A tryptophan stands out on one helix of this target, with leucine, tyrosine and glutamine for neighbors and polar loops on either side. The target is an antitoxin from Bacteroidota, and the binder facing it is an antibody Fv, a VH paired with a VL. Everything below is computational: a model's prediction, not a laboratory measurement, supplies both the structures and the outcomes. Whether any of these designs really binds is unknown.

Target sequence: MDYKKNTSNFAVVNEAINSYVTNLNTASIFNFNKENNSFSDFFDNKMLVIQVIKKGLPYKIFNAIKKIIPFTEDEWANYLNISKKSLQRYSNDKNHLFKPIHTEKIIELAEVTNFGKDVFDSTEQFYLWLNTPLFVFNNLKPSELLQDSYGKELVMEELNRIEHGIFG

Starting design: VH: EVQLVESGGGLVQPGGSLRLSCAASGFTFSNKAMHWVRQAPGKGLEWVASIFISPTLAYYADSVKGRFTISADTSKNTAYLQMNSLRAEDTAVYYCARFIFDDDDDEDNRDYWGQGTLVTVSS VL: DIQMTQSPSSLSASVGDRVTITCRASQSILERFAWYQQKPGKAPKLLIYSATSLESGVPSRFSGSRSGTDFTLTISSLQPEDFATYYCQQQYSLPFTFGQGTKVEIK

Predicted complex (target, then binder):
């Protein structure tokens, strides 16, 4: 059986977000109706992100995001502060929308992943970096810091330093 | 055919230095990692260091941090391990290796190990 | 550091025996896990990657399985060339860590 590259999962996520956003009839300040909009364009449009958070993210999009991020089911449950049983129940509900607080966390993790894959040419290196205790983080993993928005800021700052050749 | 060939091992006194080389052929380093793994006589395998190319980042086992430096010269397709302040417990066969990475379709995405080079640290 | 607890440390078996070696990770590592075979004086040889995937050129009598953090290497019918030391390895997080090894000896 042939192995497939993880890039098809990004295309699935981009298409799912584009479809959801296109069907979201929101204020005129949103300009995300182009069929070729990228995953990065979504995150750059903060007003659109806010509307998606308020409306709630469909489980279908969460499931696509889950395929491109190397978190376990336990880690996802912990990030979202819900039980694994609840996550499993949501997977069987075609119409499930996450609450705003959960949607925001999912989008934050997706944003970090998207930026990290731009910073590292190697998917292997990025996933390893996420899961490796780093001295710059007092021997915490970047994935551990993503529990809250301040931790996310630290991870994004370090990714930016790596992108510009400034290593701590 | 991909090959990894280690060289530079030998006998050295405690506190001495050696530089190991790992010459690669049959693929390019571009976005691939290189790893050093050692095995003390009669013992198991221990990861020592890794270098990634894009971006260039190096990682070390705690037992060697501050004493060993991993580097790569992509124009020569060669990784290096500079070993300083050597100790008796650094005595081992040193392998360079590449590990398979599951989400990479490249023909050269395979697990490869060199033959190993022996480093003996003894008075 | 992620500990890889490998069991047993050694075993004696006869040609034709079914052999099972286990390895437990101290935390979740997804499928970022490999089995290696090593013969004396030789470099380790990959048998199984991604917990369950058989490396090219490795006989089908070798198989890997995963249940959570428990990983198993099975040799369905031991052959003379299978007497070696076997190591598990996690590739999820640095430092990469190996099990202490399982020496499979002729009975």
């Amino acid at each position: 059986m042939d192995y497939k590259k993880n890039t098809s999962n990004f295309a699935v996520v981009n298409e799912a977000i584009n479809s959801y956003v296109t069907n979201l009839n929101t204020a005129s300040i949103f300009n995300f109706n182009k069929e070729n909009n990228s995953f990065s364009d979504f995150f750059d449009n903060k007003m659109l992100v806010i509307q998606v958070i308020k409306k709630g993210l469909p489980y279908k999009i969460f499931n696509a995001i889950k395929k491109i991020i190397p978190f376990t089911e336990d880690e996802w449950a912990n990030y979202l502060n819900i039980s694994k049983k609840s996550l499993q129940r949501y997977s069987n509900d075609k119409n499930h929308l996450f609450k705003p607080i959960h949607t925001e966390k999912i989008i934050e993790l997706a944003e970090v992943t998207n930026f990290g894959k731009d910073v590292f040419d190697s998917t292997e290196q990025f996933y390893l970096w996420l899961n490796t205790p780093l001295f710059v983080f007092n021997n915490l993993k970047p994935s551990e810091l993503l529990q809250d928005s301040y931790g996310k800021e630290l991870v994004m700052e370090e990714l930016n330093r790596i992108e510009h050749g400034i290593f701590g | 055919e991909v090959q990894l060939v280690e060289s530079g091992g030998g006998l050295v006194q405690p506190g001495g230095s050696l530089r190991l080389s790992c010459a690669a052929s049959g693929f390019t380093f571009s976005n691939k990692a290189m790893h050093w793994v050692r095995q003390a006589p009669g013992k198991g395998l221990e990861w020592v260091a890794s270098i990634f190319i894009s971006p260039t980042l190096a990682y070390y086992a705690d037992s060697v941090k501050g004493r060993f430096t991993i580097s790569a010269d992509t124009s020569k397709n060669t990784a290096y391990l500079q070993m300083n302040s050597l100790r008796a417990e650094d005595t081992a066969v040193y392998y360079c290796a590449r590990f398979i990475f599951d989400d990479d379709d490249d023909e050269d995405n395979r697990d490869y190990w060199g033959q190993g080079t022996l480093v003996t640290v003894s008075s | 550091d992620i500990q890889m607890t490998q069991s047993p440390s050694s075993l004696s078996a006869s040609v034709g025996d079914r052999v099972t070696i286990t390895c437990r990770a101290s935390q979740s590592i997804l499928e970022r896990f490999a089995w290696y075979q090593q013969k004396p004086g030789k470099a380790p040889k990959l048998l199984i990657y991604s917990a369950t995937s058989l490396e090219s050129g490795v006989p089908s009598r070798f198989s890997g399985s995963r249940s959570g953090t428990d990983f198993t290497l099975t040799i369905s019918s031991l052959q003379p060339e299978d007497f070696a030391t076997y190591y598990c390895q996690q590739q999820y997080s640095l430092p990469f860590t190996f099990g202490q090894g399982t020496k499979v000896e002729i009975k």

Residues are numbered sequentially along each chain. The target's Trp129 shares its helix with Gln125 and Leu128, and Phe120 lies close by. In the starting model, VH Phe52 and Leu57, both in CDR-H2, cover part of this greasy surface, while VL CDR-L3 reaches Asn131 and Thr132. Each variant below is compared with the best design so far.

The first variant carries two swaps: VH alanine 33 to leucine, in CDR-H1, and VL leucine 30 to asparagine, in CDR-L1. Ala33 has no steady target contact, while Leu30 packs against the target's Pro70 and Thr72. This variant outperforms the starting design in silico, so both swaps are carried forward. Leu33 now packs against Glu124, Gln125 and Leu128, and Asn30 keeps only Thr72. The larger greasy side chain at 33 probably helps by filling space, but the swaps came together and neither can claim the credit.

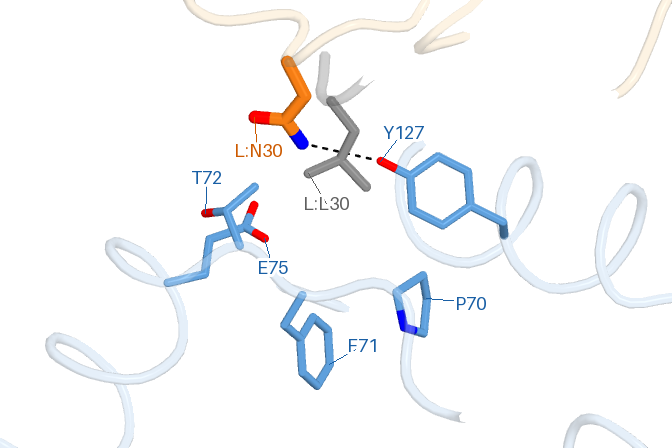
VL leucine 30 (gray) and its replacement asparagine (orange) near the target's Pro70, Phe71, Thr72, Glu75 and Tyr127 (blue). These views use one predicted model apiece and draw its polar contacts as dashes; the text counts only contacts that most of the models share.

Next comes VL leucine 94 to asparagine, in CDR-L3. Leu94 packs on the target's Leu128 and Thr132, and its backbone hydrogen bonds to Thr132. The variant is predicted to bind far worse, and Leu94 stays. The model offers no pose for Asn94 that can be trusted, so no new contacts can be read. A likely reason is that a polar side chain is a poor partner for Leu128.

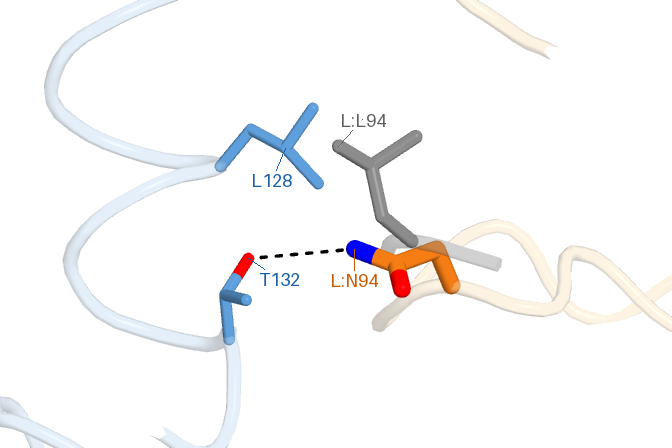
VL leucine 94 to asparagine, beside the target's Leu128 and Thr132.

VH serine 30 to aspartate changes the edge of CDR-H1, where Ser30 only grazes the target's Met1. In silico the swap is harmless: predicted affinity stays about level, and the best design so far is unchanged. Asp30 makes no steady contact. Two contacts elsewhere disappear, VH Leu57 with Phe167 and VL Tyr92 with Lys141, without a visible cost. Position 30 probably lies too far out to matter much.

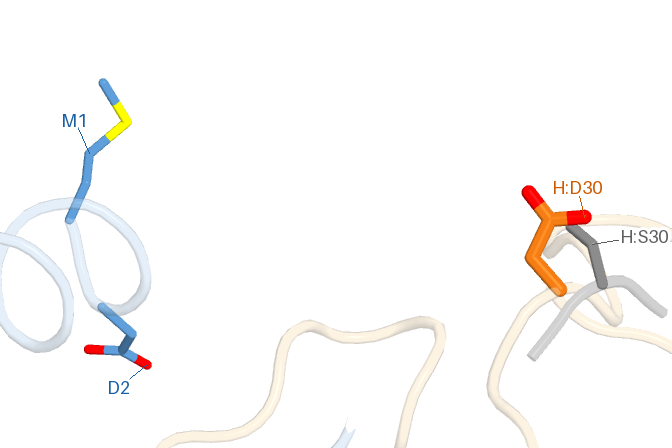
VH serine 30 to aspartate, near the target's Met1 and Asp2.

VL serine 93 to glycine strips a side chain from CDR-L3. Ser93 uses that side chain to hydrogen bond to the backbone of the target's Asn131. Predicted affinity falls steeply, and serine is kept. Gly93 makes only slight contact with Leu128 and Asn131, and the whole pose shifts. Glycine has no side chain to make the lost hydrogen bond, which probably accounts for at least part of the fall.

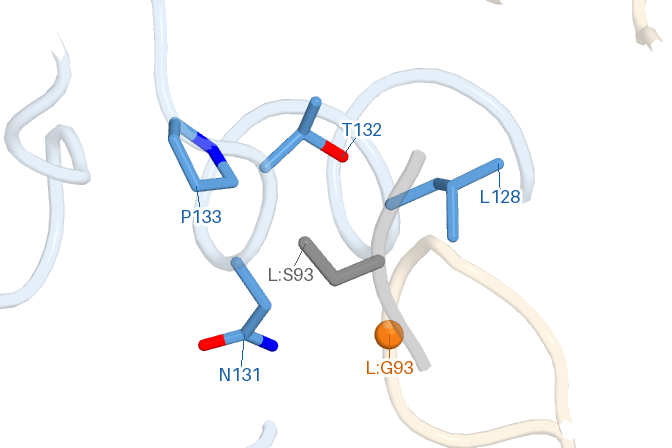
VL serine 93 to glycine, with the target's Leu128, Asn131, Thr132 and Pro133.

VH phenylalanine 52 to valine alters the center of CDR-H2. In the best design so far, Phe52 packs against the target's Phe120, Gln125, Leu128 and Trp129. The swap is predicted to be very harmful and is dropped. Val52 still meets Phe120 and Gln125 but loses Leu128 and Trp129. The smaller, non-aromatic side chain likely covers too little of the greasy surface.

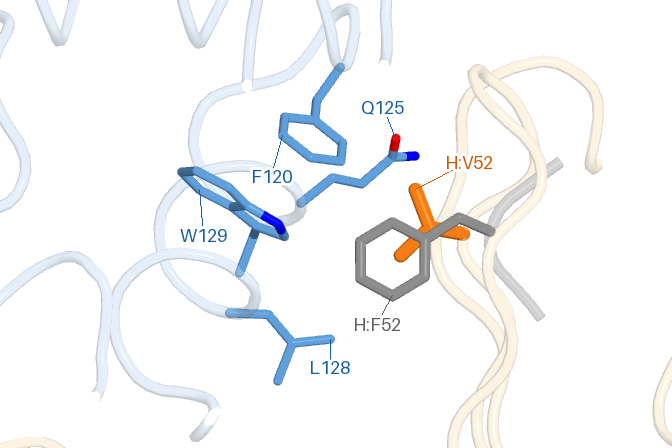
VH phenylalanine 52 to valine, facing the target's Phe120, Gln125, Leu128 and Trp129.

Another pair follows: VH isoleucine 53 to valine, in CDR-H2, and VL asparagine 30 back to leucine. Ile53 hydrogen bonds to the target's Gln125 through its backbone, and Asn30 packs on Thr72. The pair underperforms badly in silico, so Ile53 and Asn30 remain. Val53 has no steady contact, and Leu30 only brushes Thr72, Glu75 and Tyr127. VH Phe52 also loses Trp129. The contacts don't show which swap does the damage.

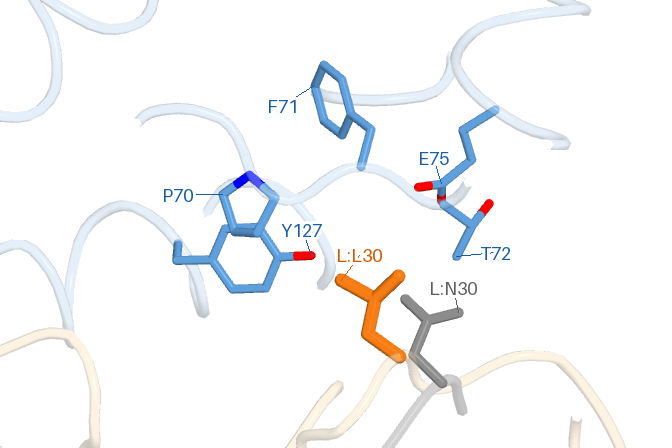
VL asparagine 30 to leucine, near the target's Pro70, Phe71, Thr72, Glu75 and Tyr127.

VL tyrosine 92 to glutamine returns to CDR-L3. Tyr92 packs on the target's Asn131 and hydrogen bonds to Asn131 and Lys141. The variant comes out about even with the best design so far, which stays as it was. Although the pose shifts, Gln92 packs on Tyr127 and Asn131 and hydrogen bonds to Tyr127. One polar side chain able to hydrogen bond seems to stand in for another here.

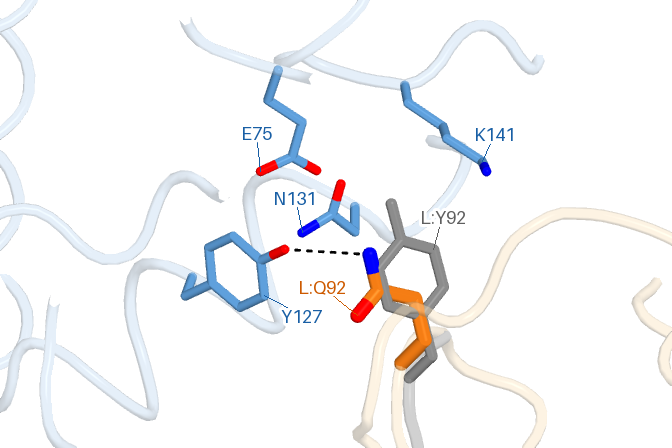
VL tyrosine 92 to glutamine, among the target's Glu75, Tyr127, Asn131 and Lys141.

VL serine 93 to aspartate puts a negative charge where Ser93 hydrogen bonds to the backbone of Asn131. The variant is predicted to bind far worse, and serine stays again. Asp93 forms a salt bridge with the target's Lys141, yet the bond to Asn131 is gone and the pose moves. The new charge pairing apparently doesn't repay what is lost.

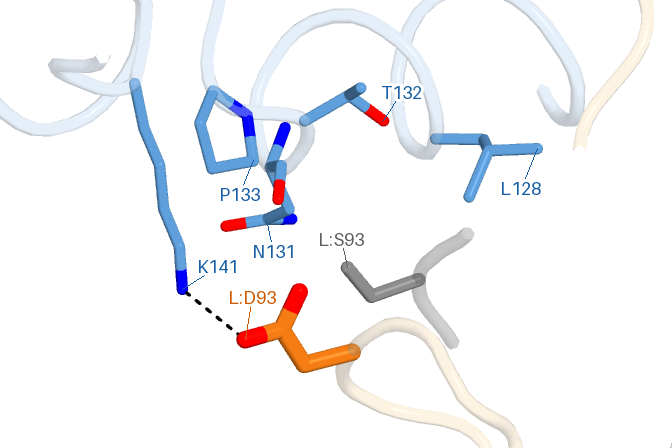
VL serine 93 to aspartate, with the target's Leu128, Asn131, Thr132, Pro133 and Lys141.

Two swaps arrive together: VH phenylalanine 52 to proline and VL leucine 94 to valine. Phe52 covers Phe120, Gln125, Leu128 and Trp129; Leu94 packs on Leu128 and Thr132 and holds Thr132 through its backbone. The variant underperforms in silico, and neither swap is kept. In a shifted pose, Pro52 touches only Gln125 and Val94 only Thr132. Both new side chains are smaller, which may explain the thinner packing, but their separate effects can't be told apart.

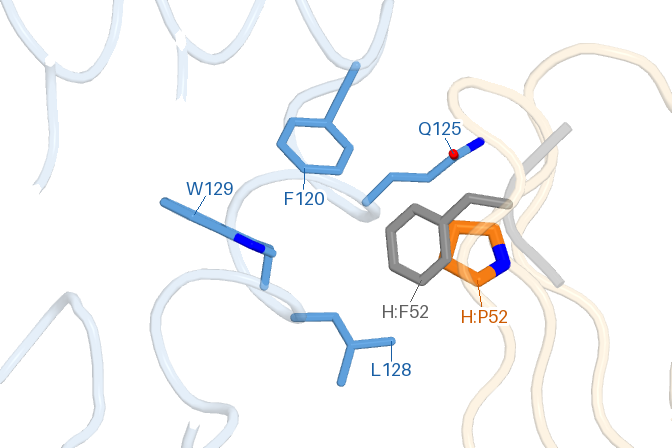
VH phenylalanine 52 to proline, facing the target's Phe120, Gln125, Leu128 and Trp129.

VH phenylalanine 52 to isoleucine tests a bulkier aliphatic side chain against the same four target residues. Predicted affinity drops sharply, so Phe52 stays. Ile52 retains Phe120, Gln125 and Leu128 but not Trp129, and VL Tyr92 loses its hydrogen bond to Asn131 as the pose shifts. Size alone doesn't seem to be enough; the flat aromatic ring probably matters too.

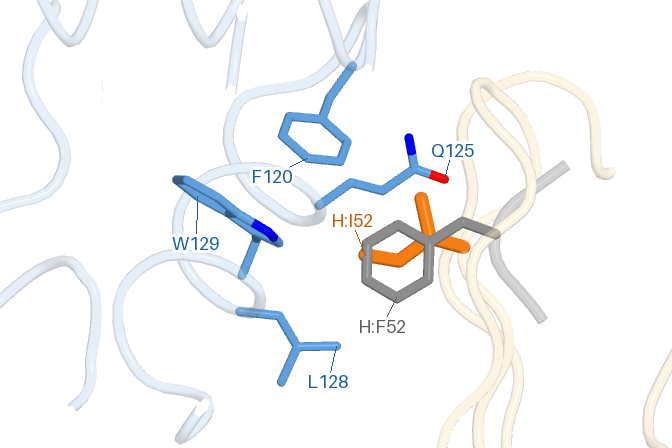
VH phenylalanine 52 to isoleucine, facing the target's Phe120, Gln125, Leu128 and Trp129.

The next variant pairs VH phenylalanine 52 to aspartate with VH serine 54 to asparagine. Phe52 has its four packing partners, while Ser54 hydrogen bonds to the target's Asp121 and, through its backbone, to Gln125. Together the swaps are predicted to be severely harmful, and both are discarded. Neither new residue has a reliable modelled position. A charged side chain suits a greasy surface poorly, a plausible cause, though the effect of Asn54 remains unknown.

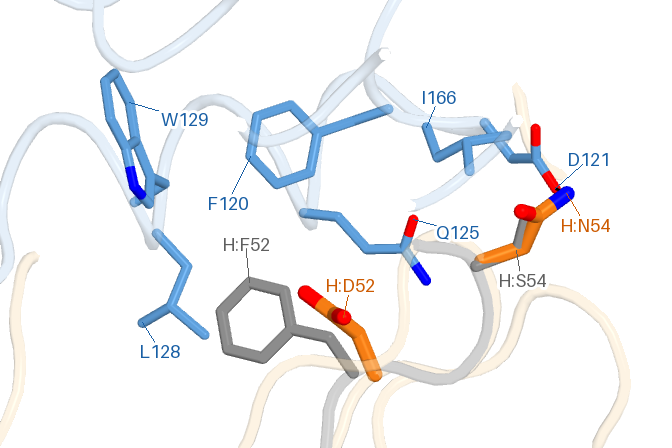
VH phenylalanine 52 to aspartate and serine 54 to asparagine, near the target's Phe120, Asp121, Gln125, Leu128, Trp129 and Ile166.

VH tyrosine 59 to alanine trims the far end of CDR-H2, where Tyr59 packs on the target's Leu134. The variant is predicted to bind far worse, and tyrosine is retained. The model can't place Ala59 with confidence. Losing a large aromatic side chain would remove that packing, which is the likeliest reading.

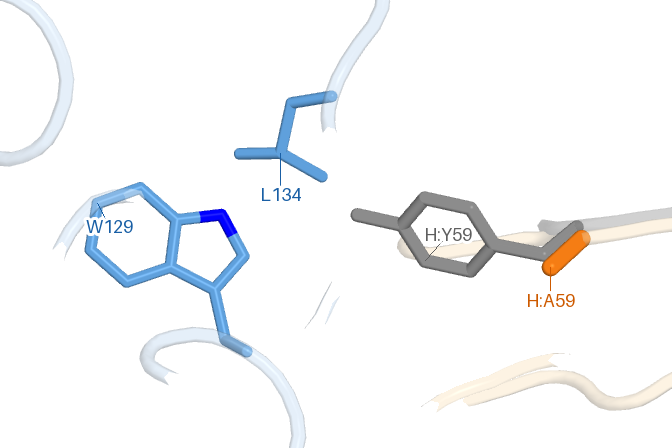
VH tyrosine 59 to alanine, the variant laid onto the earlier design's pose, near the target's Trp129 and Leu134.

VH phenylalanine 52 to tyrosine comes with VH leucine 57 to tryptophan. Phe52 packs on Phe120, Gln125, Leu128 and Trp129; Leu57 packs on Phe120 and Phe167. This variant underperforms the best design so far, which is left alone. Tyr52 hydrogen bonds to the backbone of Phe120 but packs only on Phe120 and Gln125, and Trp57 keeps only Phe167. Lost packing may outweigh the added bond, although the joint swap leaves the blame unassigned.

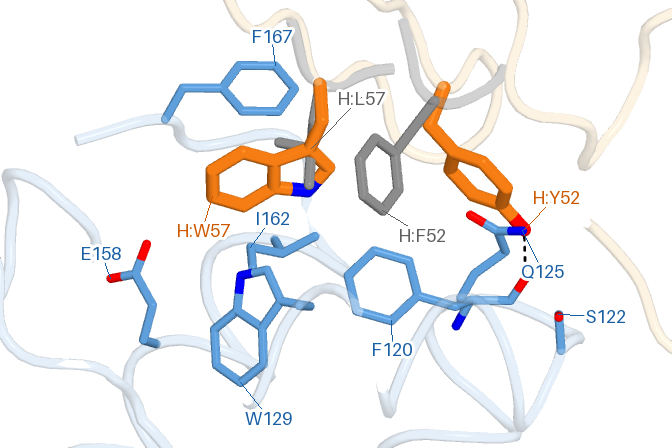
VH phenylalanine 52 to tyrosine and leucine 57 to tryptophan, with the target's Phe120, Ser122, Gln125, Trp129, Glu158, Ile162 and Phe167.

VH tyrosine 59 to glutamate is joined by VL leucine 94 to asparagine. Tyr59 packs on Leu134, and Leu94 on Leu128 and Thr132, with its backbone bond to Thr132. Predicted affinity falls heavily, and both original residues stay. No dependable pose emerges for either replacement. Asn94 alone already had a similar effect, so this says little about Glu59 itself.

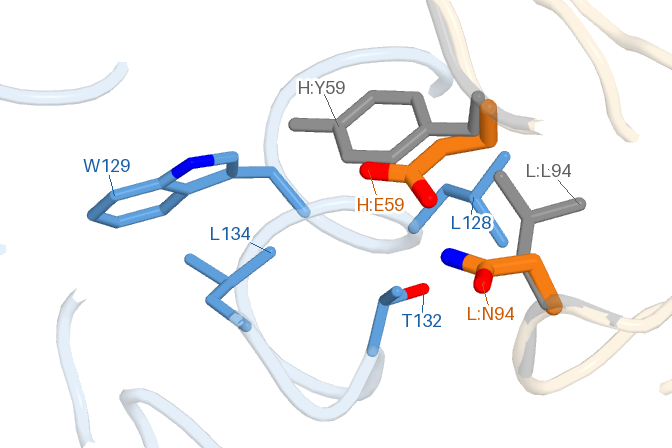
VL leucine 94 to asparagine and VH tyrosine 59 to glutamate, the variant laid onto the earlier design's pose, near the target's Leu128, Trp129, Thr132 and Leu134.

VH proline 55 to arginine changes CDR-H2 where Pro55 packs on the target's Phe120 and Ile162. The variant outperforms the best design so far in silico, and Arg55 is carried forward. Its side chain hydrogen bonds to the backbone of Val119 and Glu163 and packs on Val119, Ile162 and Glu163. The pose shifts, and VH Tyr59 gains a hydrogen bond to Trp129. Arginine's long, polar side chain can form hydrogen bonds that proline's cannot, a likely source of the gain.

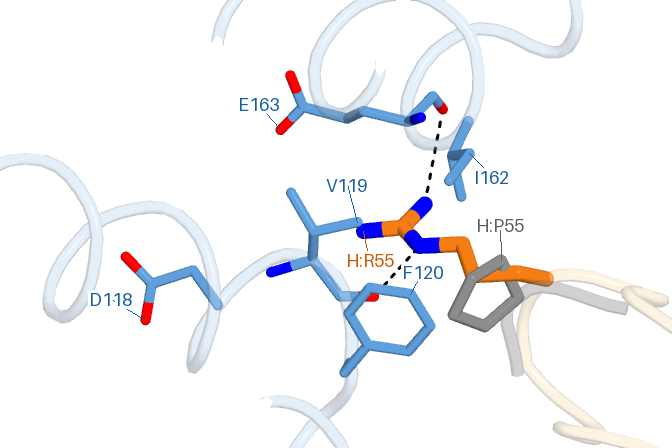
VH proline 55 to arginine, with the target's Asp118, Val119, Phe120, Ile162 and Glu163.

With Arg55 in place, VH asparagine 31 to glycine is paired with VL tyrosine 92 to phenylalanine. Asn31 packs on Asp121 and hydrogen bonds to Gln125 through its backbone; Tyr92 packs on Tyr127 and Asn131 and hydrogen bonds to Asn131. The pair is predicted to be harmless, with no clear gain, so neither swap is adopted. Gly31 keeps the backbone bond, and Phe92 keeps the packing without the hydrogen bond. Those surviving contacts may explain the level result.

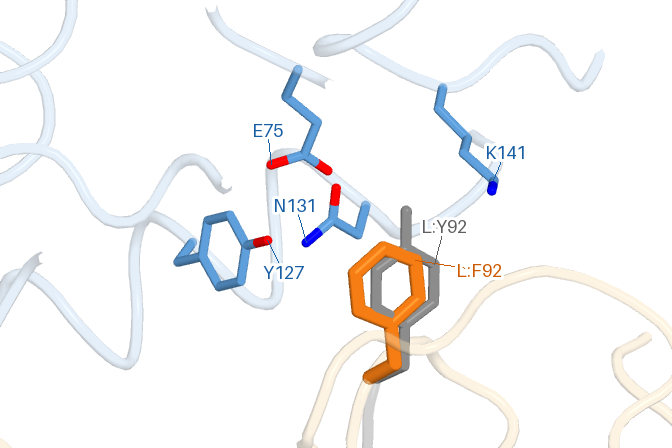
VL tyrosine 92 to phenylalanine, among the target's Glu75, Tyr127, Asn131 and Lys141.

The overall best is therefore the design with VH Leu33, VH Arg55 and VL Asn30, predicted to bind far better than the starting design.

Final design: VH: EVQLVESGGGLVQPGGSLRLSCAASGFTFSNKLMHWVRQAPGKGLEWVASIFISRTLAYYADSVKGRFTISADTSKNTAYLQMNSLRAEDTAVYYCARFIFDDDDDEDNRDYWGQGTLVTVSS VL: DIQMTQSPSSLSASVGDRVTITCRASQSINERFAWYQQKPGKAPKLLIYSATSLESGVPSRFSGSRSGTDFTLTISSLQPEDFATYYCQQQYSLPFTFGQGTKVEIK

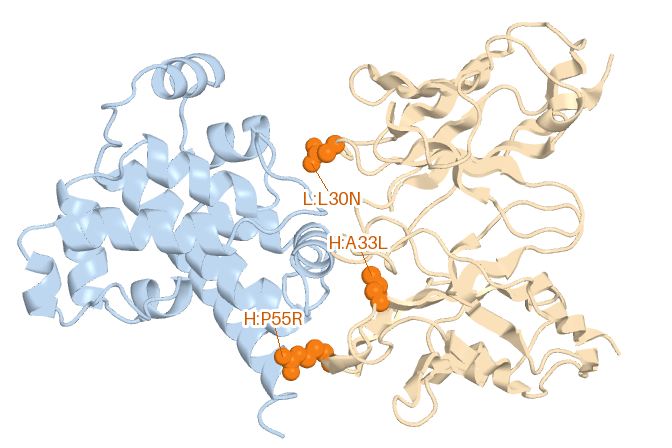
The whole final complex, with the target in pale blue, the binder in pale orange, and the side chains that differ from the start as orange spheres.

What does this target want from a binder? The predictions favor an aromatic, greasy side chain at VH 52, against Phe120 and Gln125. Valine and isoleucine there are each predicted to be far worse; proline, aspartate and tyrosine also did poorly, but only alongside other swaps. VH 59 favors tyrosine over alanine. VH 55 favors a long side chain that can hydrogen bond near Val119 and Glu163, as arginine does.

On the VL side, position 94 favors leucine against Leu128 and Thr132, and asparagine is best avoided. Position 93 favors serine's small hydrogen-bonding side chain, since neither glycine nor aspartate replaces it. Position 92 is more forgiving: glutamine is tolerated, and so is phenylalanine when paired with Gly31 in VH. Leucine at VH 33 and asparagine at VL 30 look favorable as a pair, but their separate shares remain unresolved. Above all, the predictions advise against trading well-packed greasy side chains for small or polar ones, and against assuming that a new salt bridge will pay for a lost hydrogen bond.